Target: Gp6-like head-tail connector protein from Intestinimonas: MKLSEILVSDVAEYVREEGDEPLLPHILDAARRYVLDYTGLSAEEADGHADLSIAALAVCADLYDRRTTAITGTIIAENPVVAQILGAHAVNLL
Starting binder, a nanobody: QVQLVETGGGLVQPGGSLRLSCTASGFISRMILLTWYRQAPGKQRELVAVIARSDGATNYTDSVRGRFTISRDNTKNMVYLQMNSLKPEDTAVYYCNVHRSSSWGQGTQVTVSS

Backbone model:
């Protein structure tokens, strides 16, 4: 799945949200921005790396569990899936 | 809830190969992230590999990249870990799981020694 193609409904399914959570669109936006800022990739370049969608979903789940759109360094430190994927792309920038 | 059972572990010489299998049962969403972790004696459980059930996208920890391959079969609800070029450092109990789950199976022991 491409990072740009993640739907709010995909996030809702992943976190098992069955209601209409108004924060989900904002959570998805925050997760995408975080992935792009961390990797330094454009949105088009990021869409070439399907594992970045995994990282974005994992960030969404962490934000959802906290009911926030604020991202802290703790997400990277405490989430091995996010840390592994984003670290691999930061190394591969050149 | 997803119930996960790991099989395929064993004793193997350095340089050998094993294929681990994970049978998933219960309620499985299209959007599940499936993982393999491992835990060596006296160490914390560490991520080995992840695969997205939906499209098969993968990522690996650096110590196994190029040697291990995660795969899935959605029609059988199976997750696999093909482990090649095994090293003594790969000795651990291997667990499959869904991302964010606190429920773990018994795991399967992999021992790499001469």
């Amino acid at each position: 799945m491409k990072l740009s193609e993640i739907l709010v409904s995909d996030v809702a399914e992943y976190v098992r949200e069955e209601g209409d959570e108004p924060l989900l669109p904002h959570i998805l936006d925050a997760a995408r921005r975080y992935v792009l800022d961390y990797t330094g990739l454009s949105a088009e370049e990021a869409d070439g790396h399907a594992d970045l969608s995994i990282a974005a979903l994992a960030v969404c789940a962490d934000l959802y569990d906290r009911r926030t759109t604020a991202i802290t360094g703790t997400i990277i430190a405490e989430n091995p899936v996010v840390a592994q994927i984003l670290g691999a792309h930061a190394v591969n920038l050149l | 809830q997803v119930q996960l059972v790991e099989t395929g572990g064993g004793l193997v010489q350095p340089g050998g190969s094993l294929r681990l299998s994970c049978t998933a049962s219960g309620f499985i969403s299209r959007m599940i992230l499936l993982t393999w972790y491992r835990q060596a004696p006296g160490k914390q459980r560490e991520l080995v590999a992840v695969i997205a059930r939906s499209d098969g996208a993968t990522n690996y920890t650096d110590s196994v990249r190029g040697r291990f391959t995660i795969s899935r079969d959605n029609t059988k609800n199976m997750v696999y870990l093909q482990m090649n070029s095994l090293k003594p450092e790969d000795t651990a109990v291997y667990y499959c799981n869904v991302h964010r789950s606190s429920s773990w199976g018994q795991g399967t022991q992999v021992t790499v020694s001469s």

Structures and binding outcomes here are all computed; nothing was measured in an experiment.

### Candidate 1: Met31Gly with Asp55Asn

The starting nanobody was the first incumbent, and residues are numbered along each chain as shown. This candidate combined Met31Gly in CDR1 with Asp55Asn in CDR2, and its predicted affinity was lower. Met31 had touched the target's Met1, Asp10, Glu13, Tyr14 and Leu57, while Asp55 hydrogen-bonded to the backbone of Met1. Neither new residue could be placed reliably. Glycine has no side chain to fill Met31's place, which probably contributed, but the pair cannot be separated. The incumbent stayed.

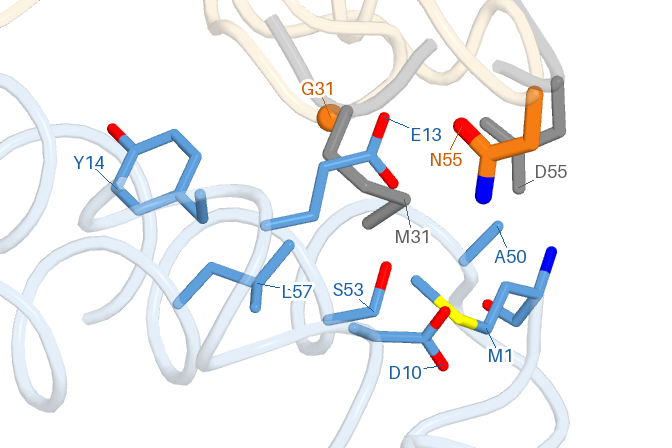
Met31Gly and Asp55Asn near the target's Met1, Asp10, Glu13 and Tyr14, with old side chains gray, new ones orange and target residues blue. The close-ups each come from a single predicted structure, whose polar contacts are dashed; a bond that most other predictions lack is treated as absent in the text.

### Candidate 2: Leu33Pro with Ser54Phe

Leu33Pro in CDR1 and Ser54Phe in CDR2 were together expected to reduce affinity greatly. Leu33 had rested against the target's Tyr14 and Ile54; Ser54 had only marginal contact with Met1. The model gave no dependable position for the new pair, so the contacts cannot say which substitution did the damage. Neither was kept.

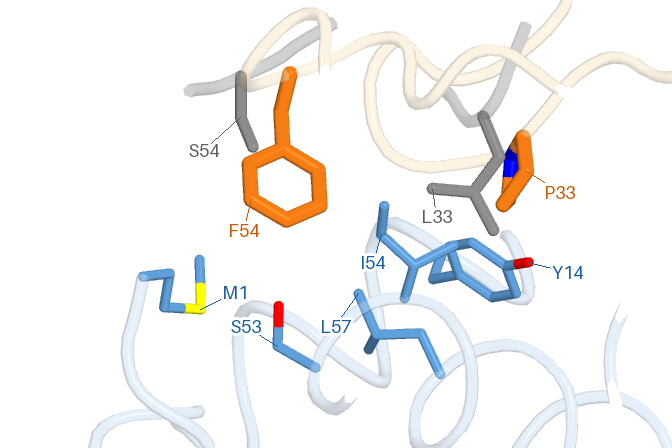
Leu33Pro and Ser54Phe, with the target's Met1, Tyr14 and Ile54.

### Candidate 3: Arg30His with Asp55Val

Arg30His in CDR1, joined by Asp55Val in CDR2, was predicted to be very harmful. Arg30 had formed salt bridges with the target's Asp10 and Glu13, and Asp55 had hydrogen-bonded to the backbone of Met1. Histidine is mostly uncharged at neutral pH and valine's side chain cannot hydrogen-bond, so both contacts were probably weakened. The incumbent was unchanged.

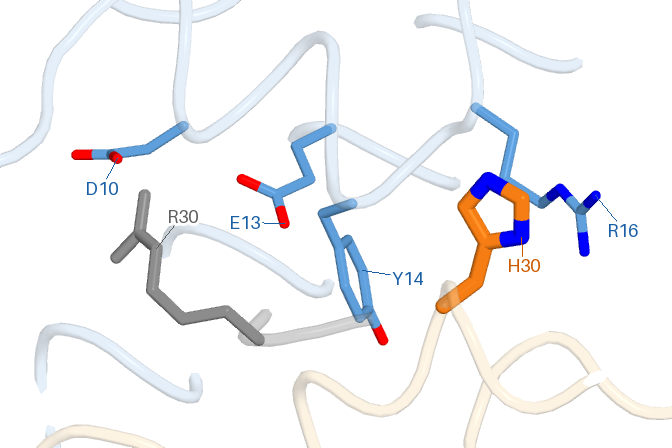
Arg30His laid onto the earlier design's pose, near the target's Asp10, Glu13, Tyr14 and Arg16.

### Candidate 4: Arg30Tyr with Arg100Phe

Predicted affinity fell sharply when Arg30Tyr in CDR1 was combined with Arg100Phe in CDR3. Besides Arg30's salt bridges to Asp10 and Glu13, the incumbent had Arg100 against the target's Tyr14 and Ala61 and paired with Asp65. Tyrosine cannot offer the positive charge of Arg30, a plausible part of the loss. Phenylalanine's share is unknown, and the design was dropped.

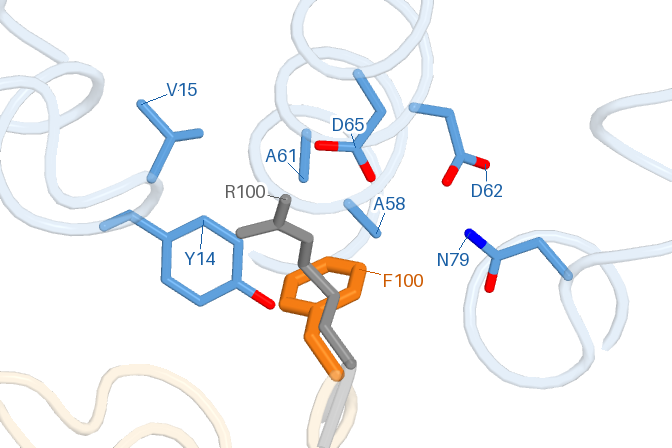
Arg100Phe laid onto the earlier design's pose, near the target's Tyr14, Ala61 and Asp65.

### Candidate 5: Met31Trp with Ala52Ile

Met31Trp in CDR1 and Ala52Ile in CDR2 came together, and the pair was predicted to be strongly harmful. Met31 already contacted five target residues, from Met1 to Leu57, and the small Ala52 sat against Ile54. Both replacements are bulkier, so crowding is a reasonable suspicion, though no trustworthy pose was available to confirm it. The incumbent remained in place.

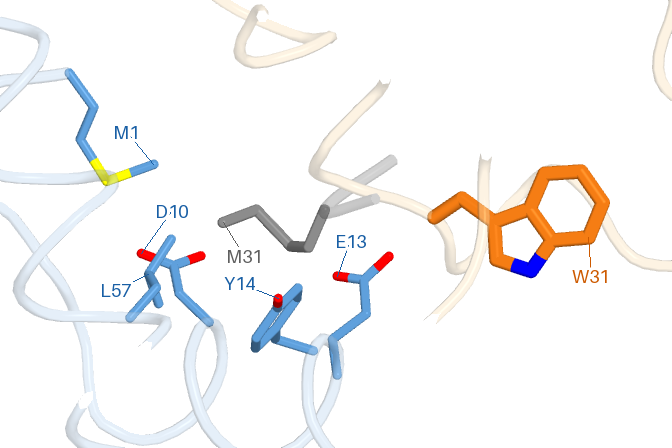
Met31Trp laid onto the earlier design's pose, near the target's Met1, Asp10, Glu13, Tyr14 and Leu57.

### Candidate 6: Phe27Leu

The single substitution Phe27Leu, in CDR1, was expected to reduce affinity by a large margin. Phe27 had no steady contact with the target, so the interface does not explain this result. Its aromatic ring may have supported the loop indirectly, which leucine would do differently. Phe27 was retained.

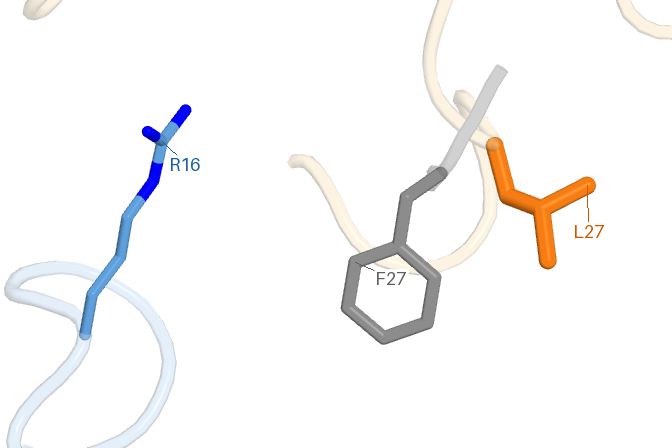
Phe27Leu, with the target's Arg16.

### Candidate 7: Val50Ala with Ala57Leu

Val50Ala and Ala57Leu, both in CDR2, gave a much lower predicted affinity. Val50 had touched the target's Ile54 and Ile85 only lightly, whereas Ala57 lay against Ala50 and Ile54. Leucine may be too large for the space beside those residues, but Val50Ala could also have contributed. Neither substitution was carried forward.

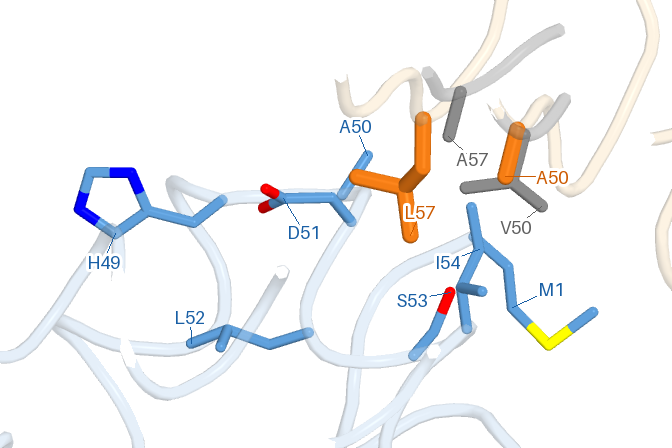
Ala57Leu and Val50Ala laid onto the earlier design's pose, near the target's Ala50, Asp51 and Ile54.

### Candidate 8: Thr58Leu

Thr58Leu, a lone CDR2 substitution, was predicted to be highly harmful. Thr58 had made only slight contact with the target's Asp51 and Ile54. Leucine swaps a polar side chain for a greasy one, yet so small a contact does not account for so large a drop. The incumbent kept Thr58.

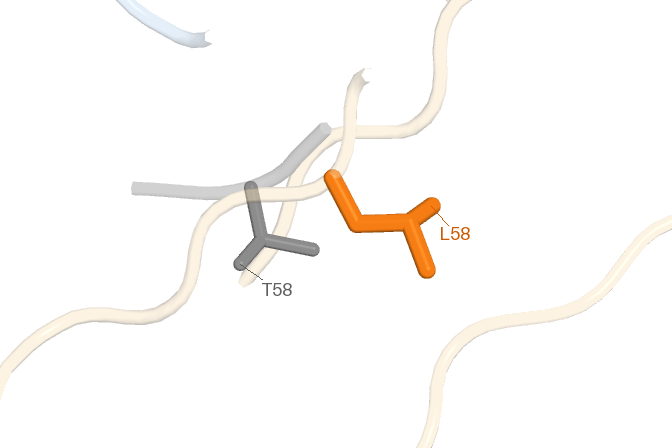
Thr58Leu, with no target residue close enough to be drawn.

### Candidate 9: Arg30Lys with Thr58Arg

With Arg30Lys in CDR1 and Thr58Arg in CDR2, predicted affinity decreased heavily. Lysine keeps the positive charge that had faced the target's Asp10 and Glu13, so charge alone may not be enough at position 30. Equally, the much larger Arg58 may have been at fault. With no firm pose, the question stayed open and the incumbent stood.

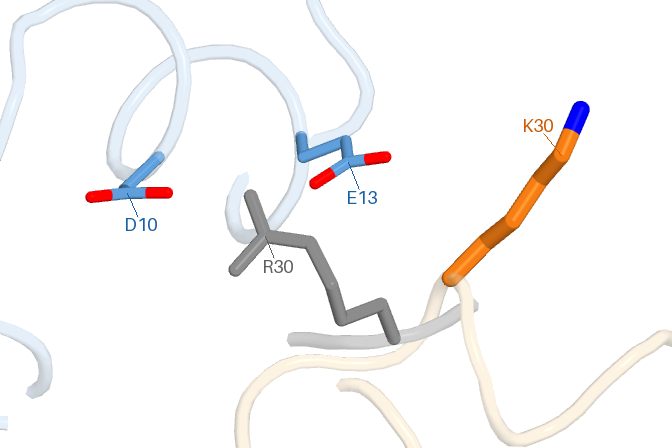
Arg30Lys, with the target's Asp10 and Glu13.

### Candidate 10: His99Tyr with Arg100Gly

The adjacent CDR3 substitutions His99Tyr and Arg100Gly were expected to reduce affinity severely. His99 had hydrogen-bonded to the target's Tyr14 and touched Ala58 and Val81; Arg100 had met Tyr14, Ala61 and Asp65. Glycine gives up every side-chain contact at position 100, but the loss cannot be assigned to either change. Both were discarded.

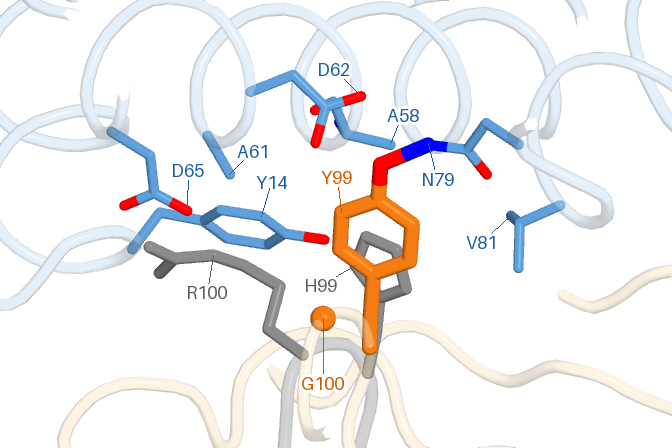
His99Tyr and Arg100Gly, with the target's Tyr14, Ala58, Asp65 and Val81.

### Candidate 11: Asn59Asp

Asn59Asp in CDR2, made alone, was predicted to be harmful. Asn59 had hydrogen-bonded to the target's Asp51 and Gln84 and rested on Ile85. In the new model Asp59 still touched Asp51 and Ile85, but the hydrogen bonds were gone and two negative charges sat close together. Their repulsion is the likely reason. Asn59 stayed.

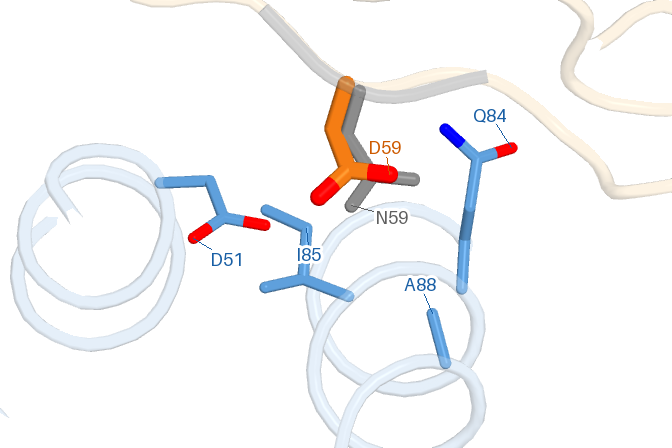
Asn59Asp, with the target's Asp51, Gln84 and Ile85.

### Candidate 12: Phe27Tyr with Ile32Trp

Phe27Tyr and Ile32Trp, both in CDR1, were together expected to enhance affinity. Neither original residue had steady target contact. Trp32 now hydrogen-bonded to the backbone of the target's Tyr14 and lay against Tyr14 and Arg16, while Tyr27 lightly met Glu13 and Arg16. His99 also gained a hydrogen bond to Tyr14's backbone. In exchange, Arg30's backbone hydrogen bond to Glu13, Met31's contact with Leu57 and Ala57's contact with Ile54 were lost. Trp32's broad aromatic surface probably helped. Both substitutions entered the new incumbent.

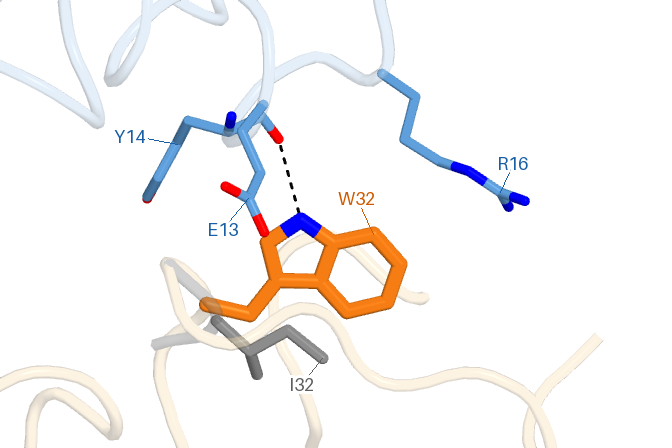
Ile32Trp, with the target's Glu13, Tyr14 and Arg16.

### Candidate 13: Arg100His with Ser102Asp

Predicted affinity increased again with Arg100His and Ser102Asp in CDR3. Arg100 gave up its salt bridge to the target's Asp65 and its contact with Ala61; His100 instead hydrogen-bonded to Tyr14 and touched Val81. Position 102 had no steady target contact before or after. The new contacts may have repaid the lost salt bridge, but the substitutions were not tested apart. Both were carried forward.

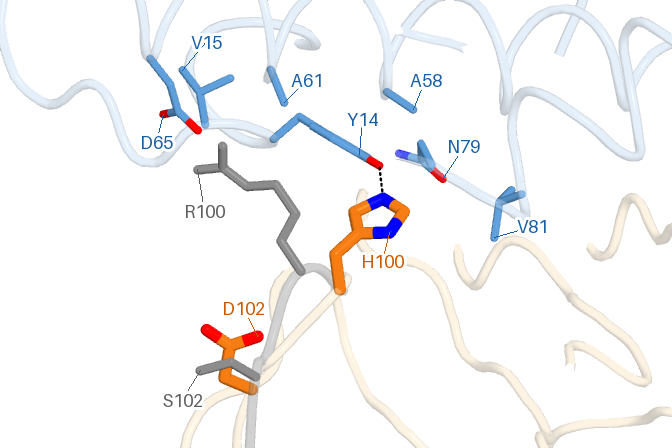
Arg100His and Ser102Asp, with the target's Tyr14, Ala61, Asp65 and Val81.

### Candidate 14: Trp32Ile

Trp32Ile restored the original CDR1 residue while leaving the other accepted substitutions in place, and was predicted to be very harmful. Trp32 had hydrogen-bonded to the backbone of the target's Tyr14 and covered Tyr14 and Arg16. Isoleucine has neither an aromatic ring nor a hydrogen-bonding side chain, a likely reason for the drop. The incumbent kept Trp32.

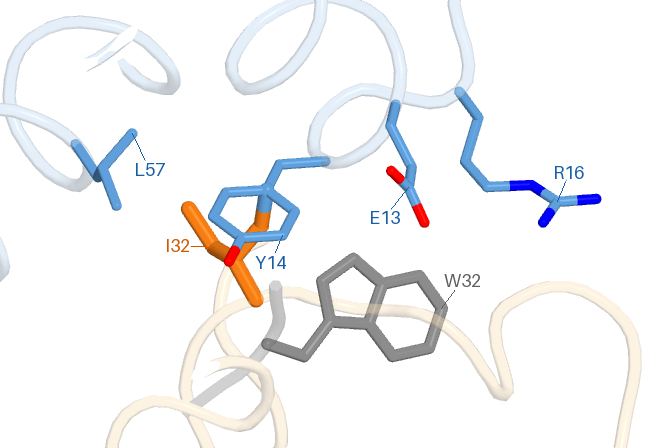
Trp32Ile, with the target's Glu13, Tyr14, Arg16 and Leu57.

### Candidate 15: Ala57Ile with Asn59Leu

The CDR2 pair Ala57Ile and Asn59Leu came out with far lower predicted affinity. Ile57 kept contact with the target's Ala50 and added Ile54, but Leu59 kept only Ile85, losing the hydrogen bonds to Asp51 and Gln84. Elsewhere, Arg30 lost its salt bridge to Glu13, although Tyr27 gained a hydrogen bond there. Leucine's inability to hydrogen-bond probably contributed; Ile57's effect is unclear. Neither was kept.

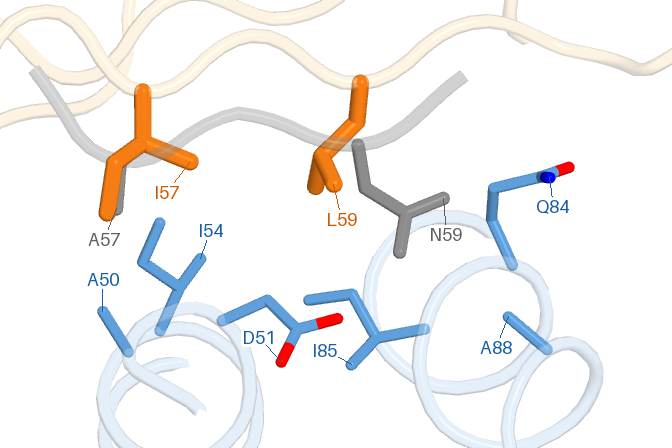
Asn59Leu and Ala57Ile, with the target's Ala50, Asp51, Ile54, Gln84 and Ile85.

### Candidate 16: Ala52Trp with Asp55Leu

Ala52Trp and Asp55Leu, again in CDR2, were expected to reduce affinity drastically. Ala52 had sat against the target's Ile54, and Asp55 had hydrogen-bonded to Met1's backbone. Tryptophan is far bulkier and leucine cannot make that hydrogen bond, so either could plausibly hurt. No reliable pose separated them, and the incumbent held.

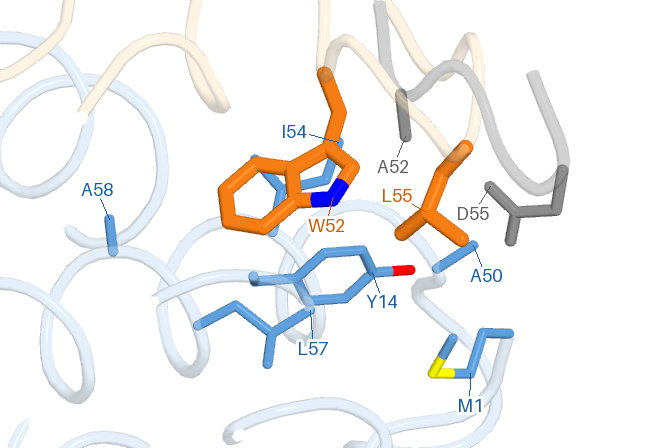
Ala52Trp and Asp55Leu, with the target's Met1, Ala50 and Ile54.

### Candidate 17: Leu33Pro

Leu33Pro in CDR1, this time without Ser54Phe and beside Trp32, was predicted to be helpful. Leu33 had only brushed the target's Tyr14, Ile54 and Val81; Pro33 sat more firmly against Tyr14 and Ile54. Tyr27 gained a hydrogen bond to Glu13 and contact with Arg16, and Ala57 reached Asp51. Against that, Arg30 lost its salt bridge to Glu13, and His99 and His100 each lost a hydrogen bond involving Tyr14. The mixed contacts do not fully explain the gain. Pro33 joined the incumbent.

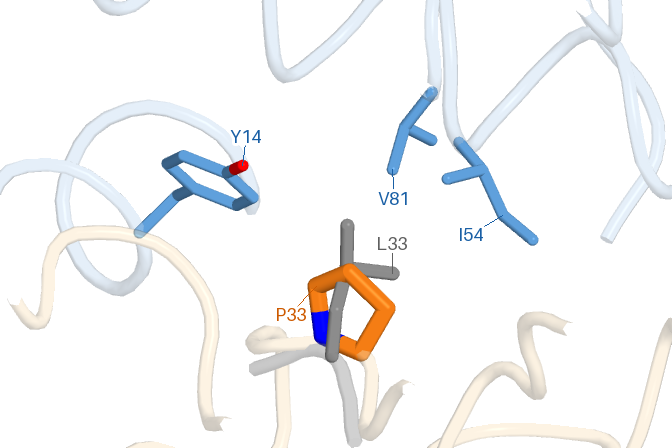
Leu33Pro, with the target's Tyr14, Ile54 and Val81.

### Candidate 18: Ser29Leu with Asp55His

Ser29Leu in CDR1 and Asp55His in CDR2 were jointly predicted to be very harmful. Ser29 had hydrogen-bonded to both the side chain and the backbone of the target's Glu13, and Asp55 to Met1's backbone. Leucine cannot replace Ser29's hydrogen bonds, a probable part of the loss, though His55 may share the blame. The incumbent was not replaced.

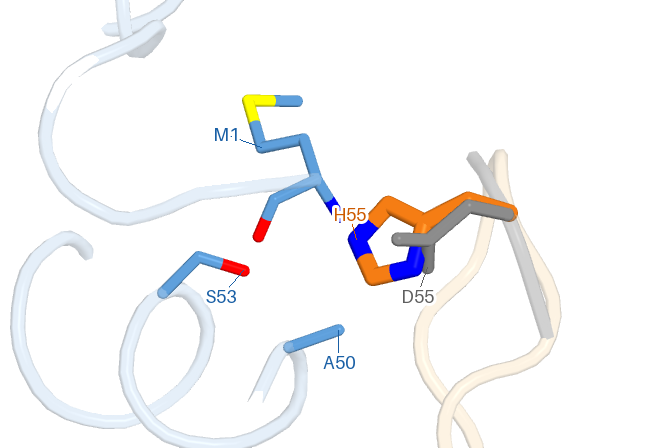
Asp55His laid onto the earlier design's pose, near the target's Met1, Ala50 and Ser53.

### The final design

The best design was therefore the one carrying Phe27Tyr, Ile32Trp, Leu33Pro, Arg100His and Ser102Asp. Its predicted affinity was far higher than the starting binder's.

Final binder: QVQLVETGGGLVQPGGSLRLSCTASGYISRMWPLTWYRQAPGKQRELVAVIARSDGATNYTDSVRGRFTISRDNTKNMVYLQMNSLKPEDTAVYYCNVHHSDSWGQGTQVTVSS

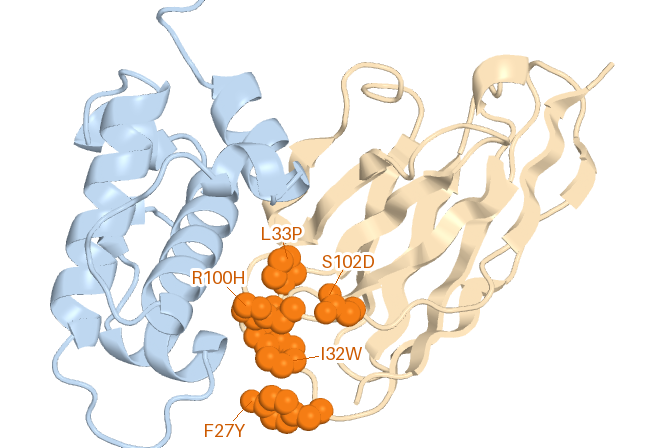
The whole final complex, with the target pale blue, the binder pale orange and the side chains that differ from the start shown as orange spheres.

### What this target wants from a binder

The predictions favor a CDR1 that covers the target's Tyr14 while answering the acidic Asp10 and Glu13. Position 32 had the clearest evidence: tryptophan was favored, and going back to isoleucine was costly. Proline suited position 33 once Trp32 was present. At position 27 an aromatic residue looked safer than leucine, though tyrosine was never tested alone. Arginine at 30, serine at 29 and methionine at 31 were best left alone, although every challenge to them came in a pair.

In CDR2, position 59 needs asparagine's hydrogen bonds to the target's Asp51 and Gln84; an acid there was unfavorable, and leucine also failed as part of a pair. Small alanines at 52 and 57 and aspartate at 55 were favored, again with the doubt that paired substitutions leave. Thr58 should stay, for reasons the contacts do not show.

In CDR3, His99 touches Tyr14 and is worth keeping. Histidine at 100 was accepted only together with Asp102, so neither deserves sole credit. Framework residues Tyr37, Leu47 and Tyr60 meet the target's Pro80, Val81 and Gln84 and were never varied. The main things to avoid are negative charge near Asp51, loss of polar groups facing Glu13 or Asp51, and added bulk beside Ala50 and Ile54.